Mutating a helical minibinder against an Asp23/Gls24 family protein

This site mixes greasy side chains, which are favorable to bury, with charges and backbone polar groups, which need new partners once water is displaced. The target is an Asp23/Gls24 family envelope stress response protein from Herpetosiphonaceae, possibly just one domain of it, and the binder has 64 residues.

Target sequence: MPQQQSIVRSVRSNRHTTTIDIGVIGQIVQSVSGSIEGIYETQLESAELVAEGRAENEPKSNEEPQTRFDERASIVLHLKLIPFINEALPPIVNALRKRVIESIQQYTELNVHAVHIHIAGLWYR

Starting binder: MSEEEEEREEELERLKEEREKFARLEERDVEEFKEDDPENYEDAVRVYNRAMERFREEIEELES

Predicted starting complex, target first:
Amino acid sequence: MPQQQSIVRSVRSNRHTTTIDIGVIGQIVQSVSGSIEGIYETQLESAELVAEGRAENEPKSNEEPQTRFDERASIVLHLKLIPFINEALPPIVNALRKRVIESIQQYTELNVHAVHIHIAGLWYR
Amino acid sequence: MSEEEEEREEELERLKEEREKFARLEERDVEEFKEDDPENYEDAVRVYNRAMERFREEIEELES
């Protein structure tokens, strides 16, 4: 039975909520992956919303206790990566992480809290 | 030595050379992950070990 695809909802600034479809996140990940040489396959395994600015930086005595434009929802991604064999892996992992963060923040209102990349295997030729 | 034996020995030598090139590259990658990106270190070790085991199996098949 197909599982209903969840909608990633942003926790938002003061006055409004933004909803982002997880399929959009997946499309961004695929586009970025296709632009990096050495990747056989990348899959979005999960995307989770987290509430930022909640606990650690909001004591009343912090210098900026504002419910503001800077408090937007954050997302945590888990990606499965399969590079080709005989590729240098650290540059690929670093490029994938960096460009996924940049693209999501460019095309959505989400802040990216973390991108966890799991190298699941190597593609043999 | 037969033609088939020569082809098998050439393939065996090629496979051993590929194993050595892979090992040099991936051992460098594993060490870089250990220092700079521990999250991926365990993944890198796992894929390295699996690939080396695959090389070992293929080499043993040709030698048997």

The site spans a target loop (I85 to A88), a helix (L89, P90, V93, R97), and a strand (H116 to I119) running into another loop (A120 to Y124). Below, residues numbered 85 and up are the target's, and all others are the binder's. Every structure and binding change here is computed, with none confirmed by measurement. Each mutant is compared with the parent sequence, meaning the best design so far.

1. Our calculations indicate that E26->D is neutral toward complex formation. In helix 1, E26 only grazes target L89, and the shorter aspartate has no lasting contact, so there seems little to lose. Small contact changes elsewhere bring no net benefit, and the parent sequence stays.

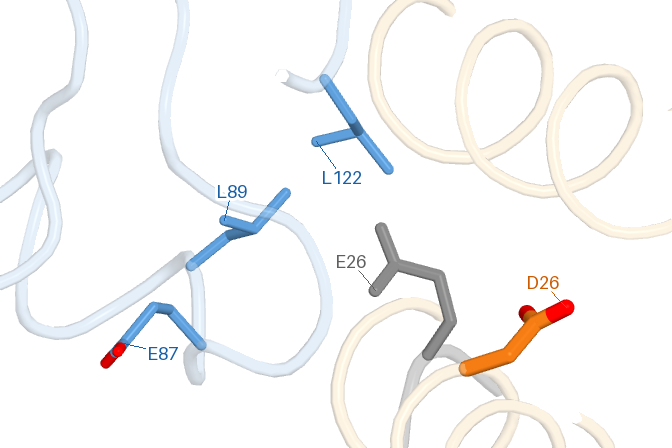
E26->D near target E87, L89 and L122, with the old side chain gray, the new one orange and target residues blue. The close-ups each come from a single predicted structure, whose polar contacts are dashed; the discussion ignores those that don't recur across predictions.

2. Binding-wise, the E39->Y mutant is predicted to be impaired. E39, in helix 2, hydrogen bonds to H116 on the target strand, whereas tyrosine finds no regular partner. Losing that bond is the likely cost, and the mutation is dropped.

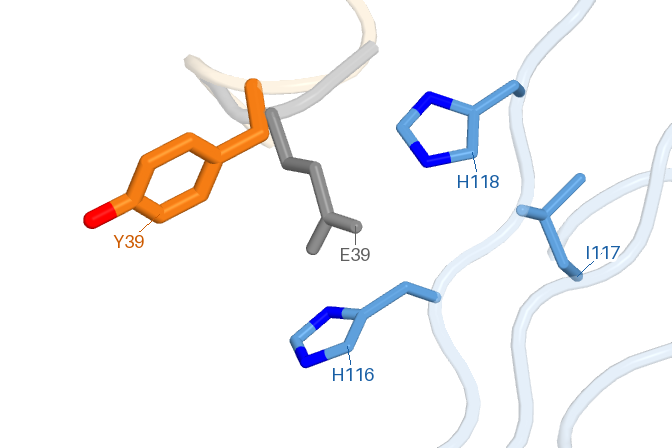
E39->Y near target H116, I117 and H118.

3. For D37->N, E39->L and V47->A together, the model expects binding to fall sharply. The salt bridge from loop residue D37 to target R97 goes, as do the bond from E39 to H116 and the packing of V47, in helix 2, against G121 and L122. The binder shifts, and helix 1 loses contacts with E87 and A88. No single mutation can be blamed, and none is kept.

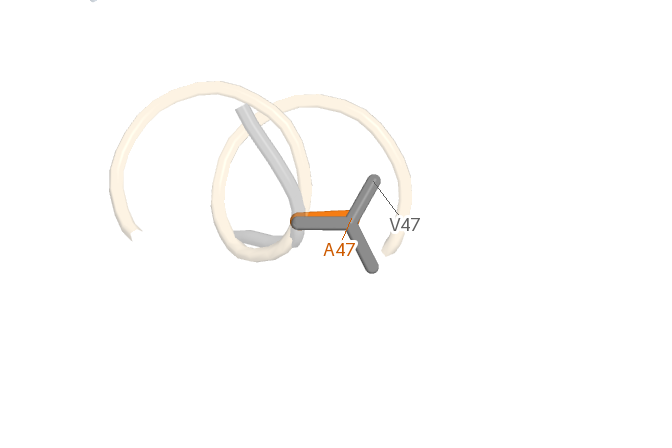
V47->A, with the old binder laid onto the new pose and no target residue close enough to draw.

4. F33->A in the binder greatly weakens predicted binding. From helix 1, the phenyl ring rests against target L89, P90, V93 and I119, bridging helix and strand. With alanine, the model cannot place the binder reliably. A methyl group probably leaves too much of this hydrophobic patch uncovered.

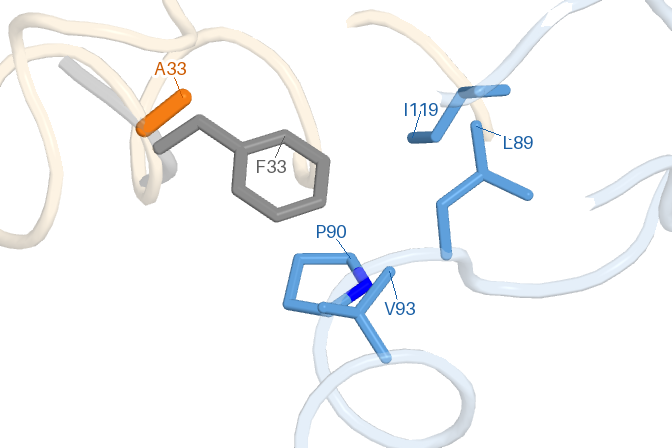
F33->A laid onto the parent's pose, with target L89, P90, V93 and I119.

5. In silico, the V47->T mutant's affinity declines steeply relative to the parent sequence, and no trustworthy docking emerges. Threonine is nearly the shape of valine but swaps a methyl for a hydroxyl. That suggests the spot against target G121 and L122 does not repay the cost of stripping water from a polar group.

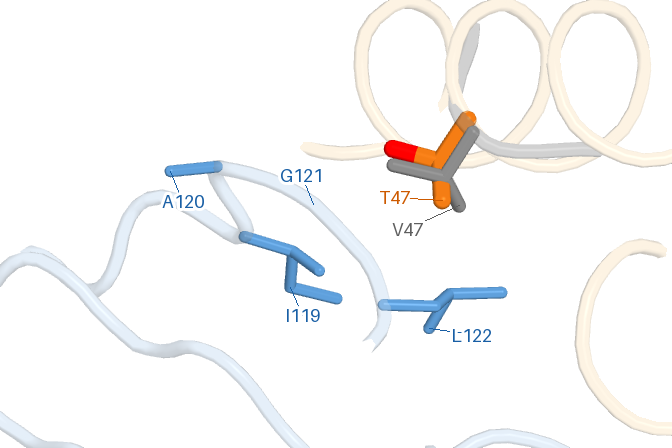
V47->T laid onto the parent's pose, with target I119, A120, G121 and L122.

6. Our calculations indicate that V47->S strongly disfavors complex formation. Again the binder's placement is uncertain. Serine is both polar and smaller than valine, so it presumably offers even less nonpolar surface to target L122. V47 stays.

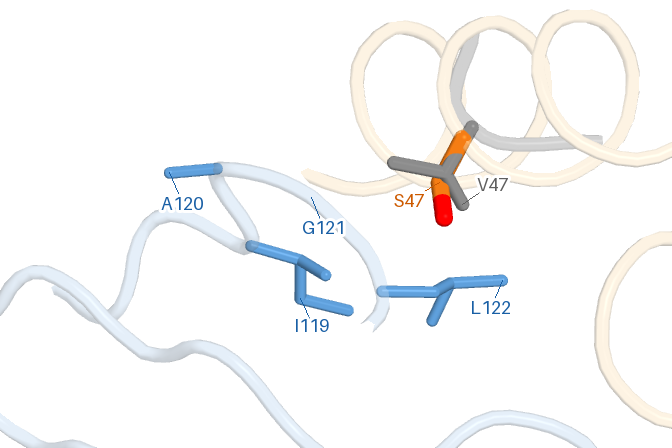
V47->S laid onto the parent's pose, with target I119, A120, G121 and L122.

7. Binding-wise, the mutant combining E13->R, E20->A and D29->N is predicted to be essentially unchanged. Positions 13 and 20 in helix 1 stay off the target. N29 keeps the aspartate's contacts with A88, L89 and P90 and its hydrogen bond to the L89 backbone. It adds another to the E87 backbone, while L25 loses touch with A88. The charge at 29 looks dispensable, but the set is not carried forward.

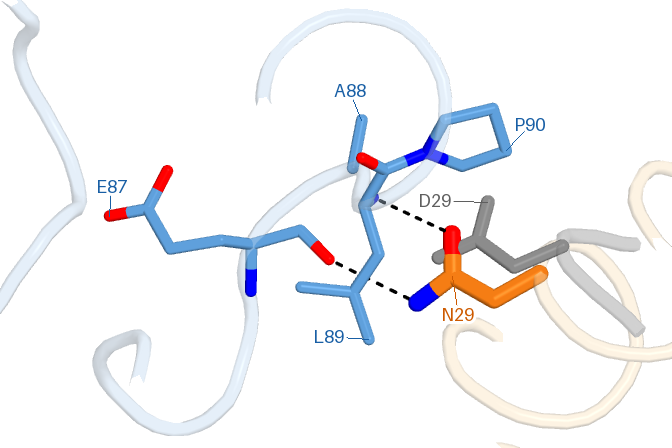
D29->N near target E87, A88, L89 and P90.

8. For F33->M, the model expects binding to fall a long way, and it finds no dependable arrangement of the complex. Methionine is hydrophobic and fairly large, so greasiness alone seems insufficient. A flexible chain probably cannot cover target L89, P90, V93 and I119 as a flat, rigid ring does.

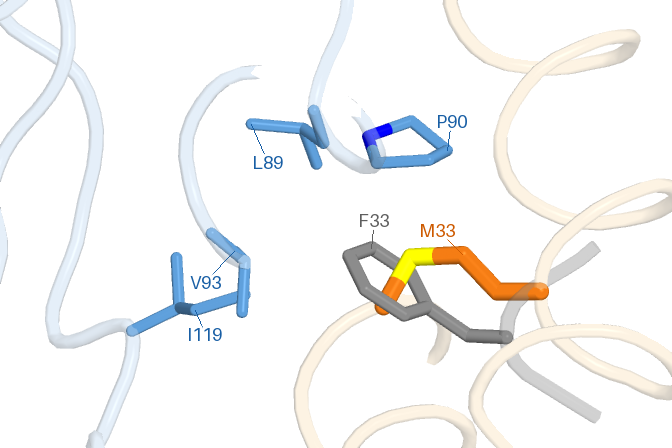
F33->M shown with target L89, P90, V93 and I119.

9. F33->L, E39->Q and R50->K in the binder together greatly weaken predicted binding. Of the ring's four partners, leucine retains only target P90, and Q39 loses the bond to H116. In helix 2, R50 brushes A120 and Y124, while lysine brushes only Y124. The first two losses look more serious, though this mutant cannot separate them.

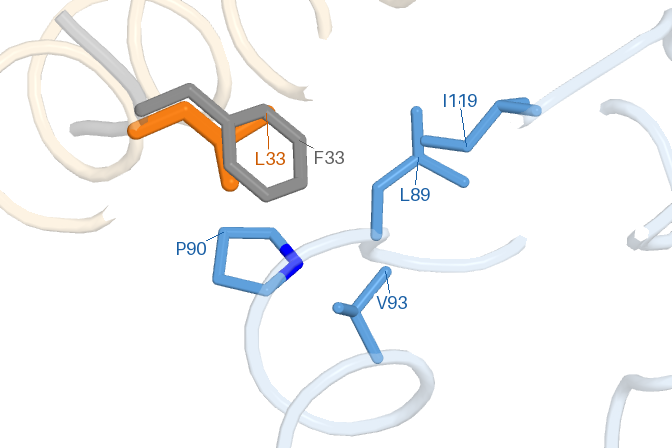
F33->L near target L89, P90, V93 and I119.

10. In silico, the L25->F mutant's affinity drops far below that of the parent sequence. L25, in helix 1, lies against target N86, E87 and A88, but phenylalanine merely skims N86. The larger ring apparently fits this loop poorly, and a new hydrogen bond from N40 to the I117 backbone does not compensate.

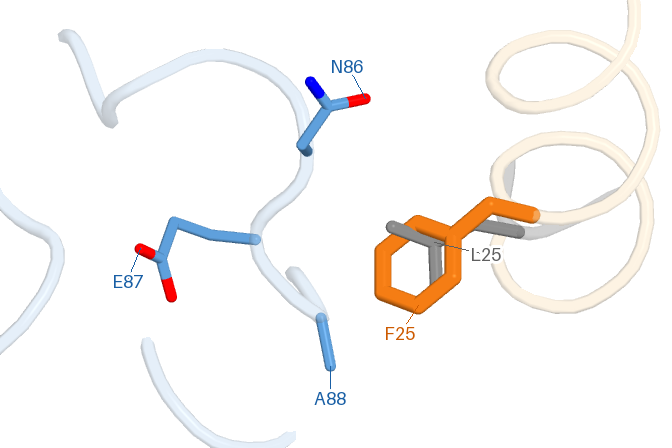
L25->F near target N86, E87 and A88.

11. Our calculations indicate that E32->L is neutral toward complex formation. Both side chains lean from helix 1 onto target P90. The carbon stem of glutamate may already supply all the nonpolar contact available there, and E32 stays.

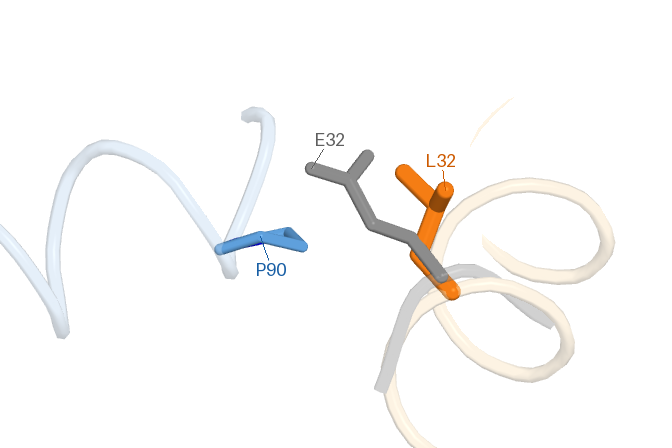
E32->L beside target P90.

12. Binding-wise, the mutant with N40->E, D43->E and V47->I is predicted to be severely impaired. The binder docks differently, with all three helix 2 positions disengaged. Gone are the light contacts of N40 around target V93 and the strand, the bond from D43 to the I119 backbone, and the packing of V47. Each replacement is larger, so crowding is plausible, as is a cost from the new charge at 40. The individual effects are unresolved.

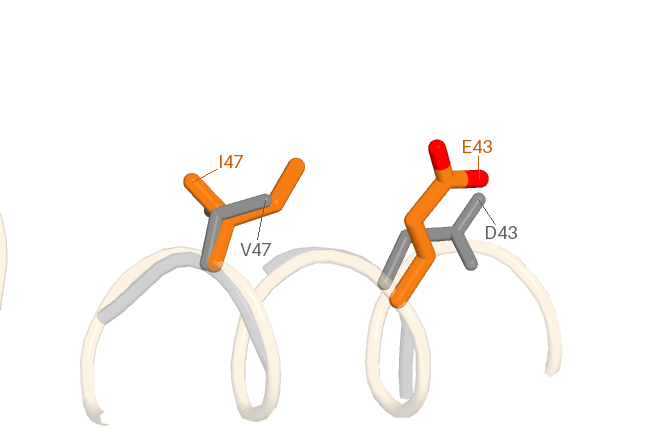
V47->I and D43->E, with the old binder laid onto the new pose and no target residue close enough to draw.

13. For F33->L alone, the model expects binding to fall drastically, and it cannot settle on a credible complex. This mutation is therefore damaging even without its companions from mutant 9. Alanine, methionine and leucine all fall short, which points to a need for the ring's broad face against the target.

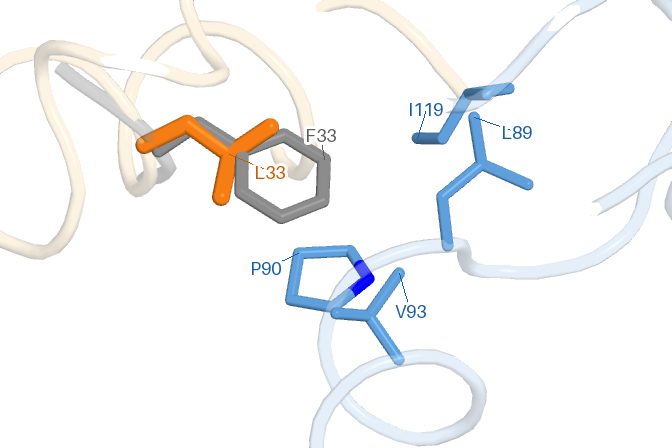
F33->L laid onto the parent's pose, with target L89, P90, V93 and I119.

14. D29->S in the binder strengthens predicted binding. Serine keeps the hydrogen bond to the target L89 backbone and the contact with P90, but no longer presses against A88 and L89. D43 also gains a bond to H118, although that appears in neutral mutants 1 and 7 too. Since uncharged asparagine brings no gain in mutant 7, the smaller size of serine may be what helps. This mutant becomes the parent sequence.

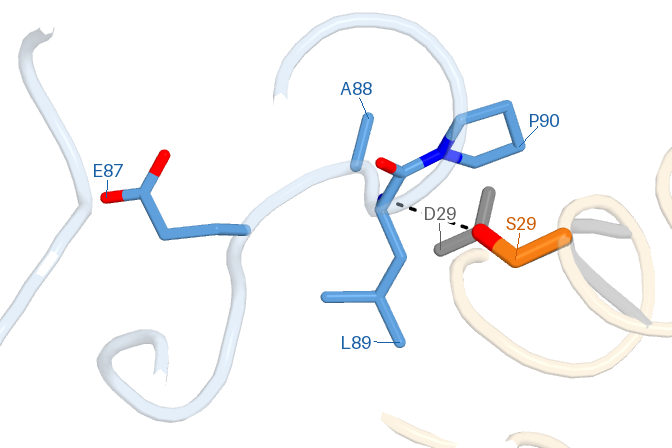
D29->S near target E87, A88, L89 and P90.

15. In silico, adding S2->N, E26->H and N40->M improves affinity over the new parent sequence. Position 2, in the N-terminal loop, stays clear of the target. Where E26 only rests against L89, histidine contacts L89 and L122 and hydrogen bonds to the backbone of I85 and E87. M40 turns the glancing contacts of asparagine into nonpolar packing with V93, I117 and I119, while F33 gives up I119. H26 and M40 are the likely contributors, but neither is tested alone. All three are carried forward.

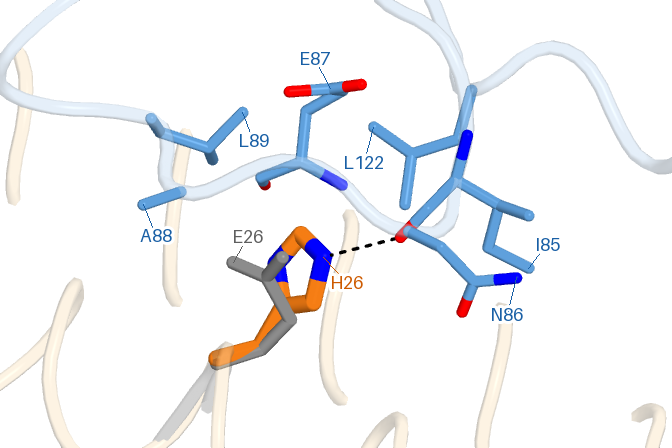
E26->H near target I85, N86, E87, A88, L89 and L122.

16. Our calculations indicate that R24->I is neutral toward complex formation. Neither side chain engages the target from this helix 1 position, which fits the lack of effect. R24 stays.

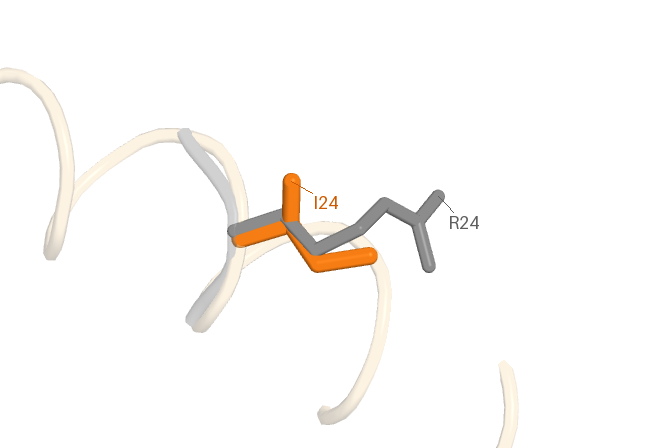
R24->I, with no target residue close enough to draw.

The best design overall is mutant 15, carrying S2->N, E26->H, D29->S and N40->M. Its predicted binding is far better than that of the starting binder, and its interface is modelled with confidence.

Final binder: MNEEEEEREEELERLKEEREKFARLHERSVEEFKEDDPEMYEDAVRVYNRAMERFREEIEELES

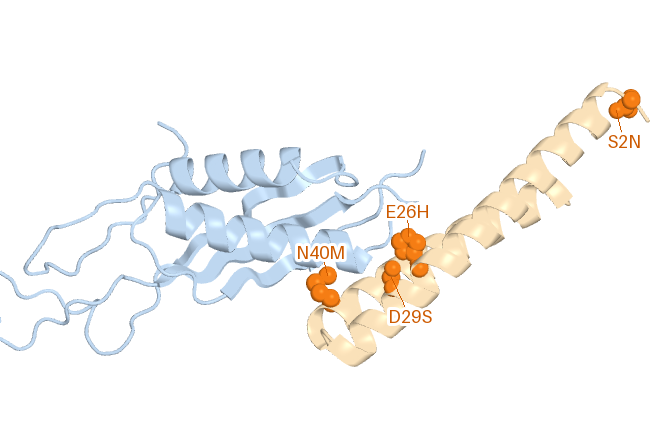
The whole final complex, with the target pale blue, the binder pale orange and side chains that differ from the start as orange spheres.

So what does this target want? The predictions favor a closely fitted hydrophobic center: phenylalanine at binder position 33 over target L89, P90 and V93, valine at 47 against I119 and L122, and leucine at 25 along N86 to A88. They also favor a small serine at 29 bonding to the L89 backbone and, as part of one combined change, histidine at 26 for the loop backbone and methionine at 40 for V93, I117 and I119.

Around that center, they favor keeping E39 for target H116. D37 (to R97) and D43 (to the I119 backbone) look worth preserving too, though both are only changed in combinations. Position 32 accepts glutamate or leucine, and positions 13, 20 and 24 appear tolerant. The changes to avoid, by these predictions, are aliphatic substitutes at 33, hydroxyl groups at 47, aromatic rings at 25 or 39, and enlarging 40, 43 and 47 together as in mutant 12.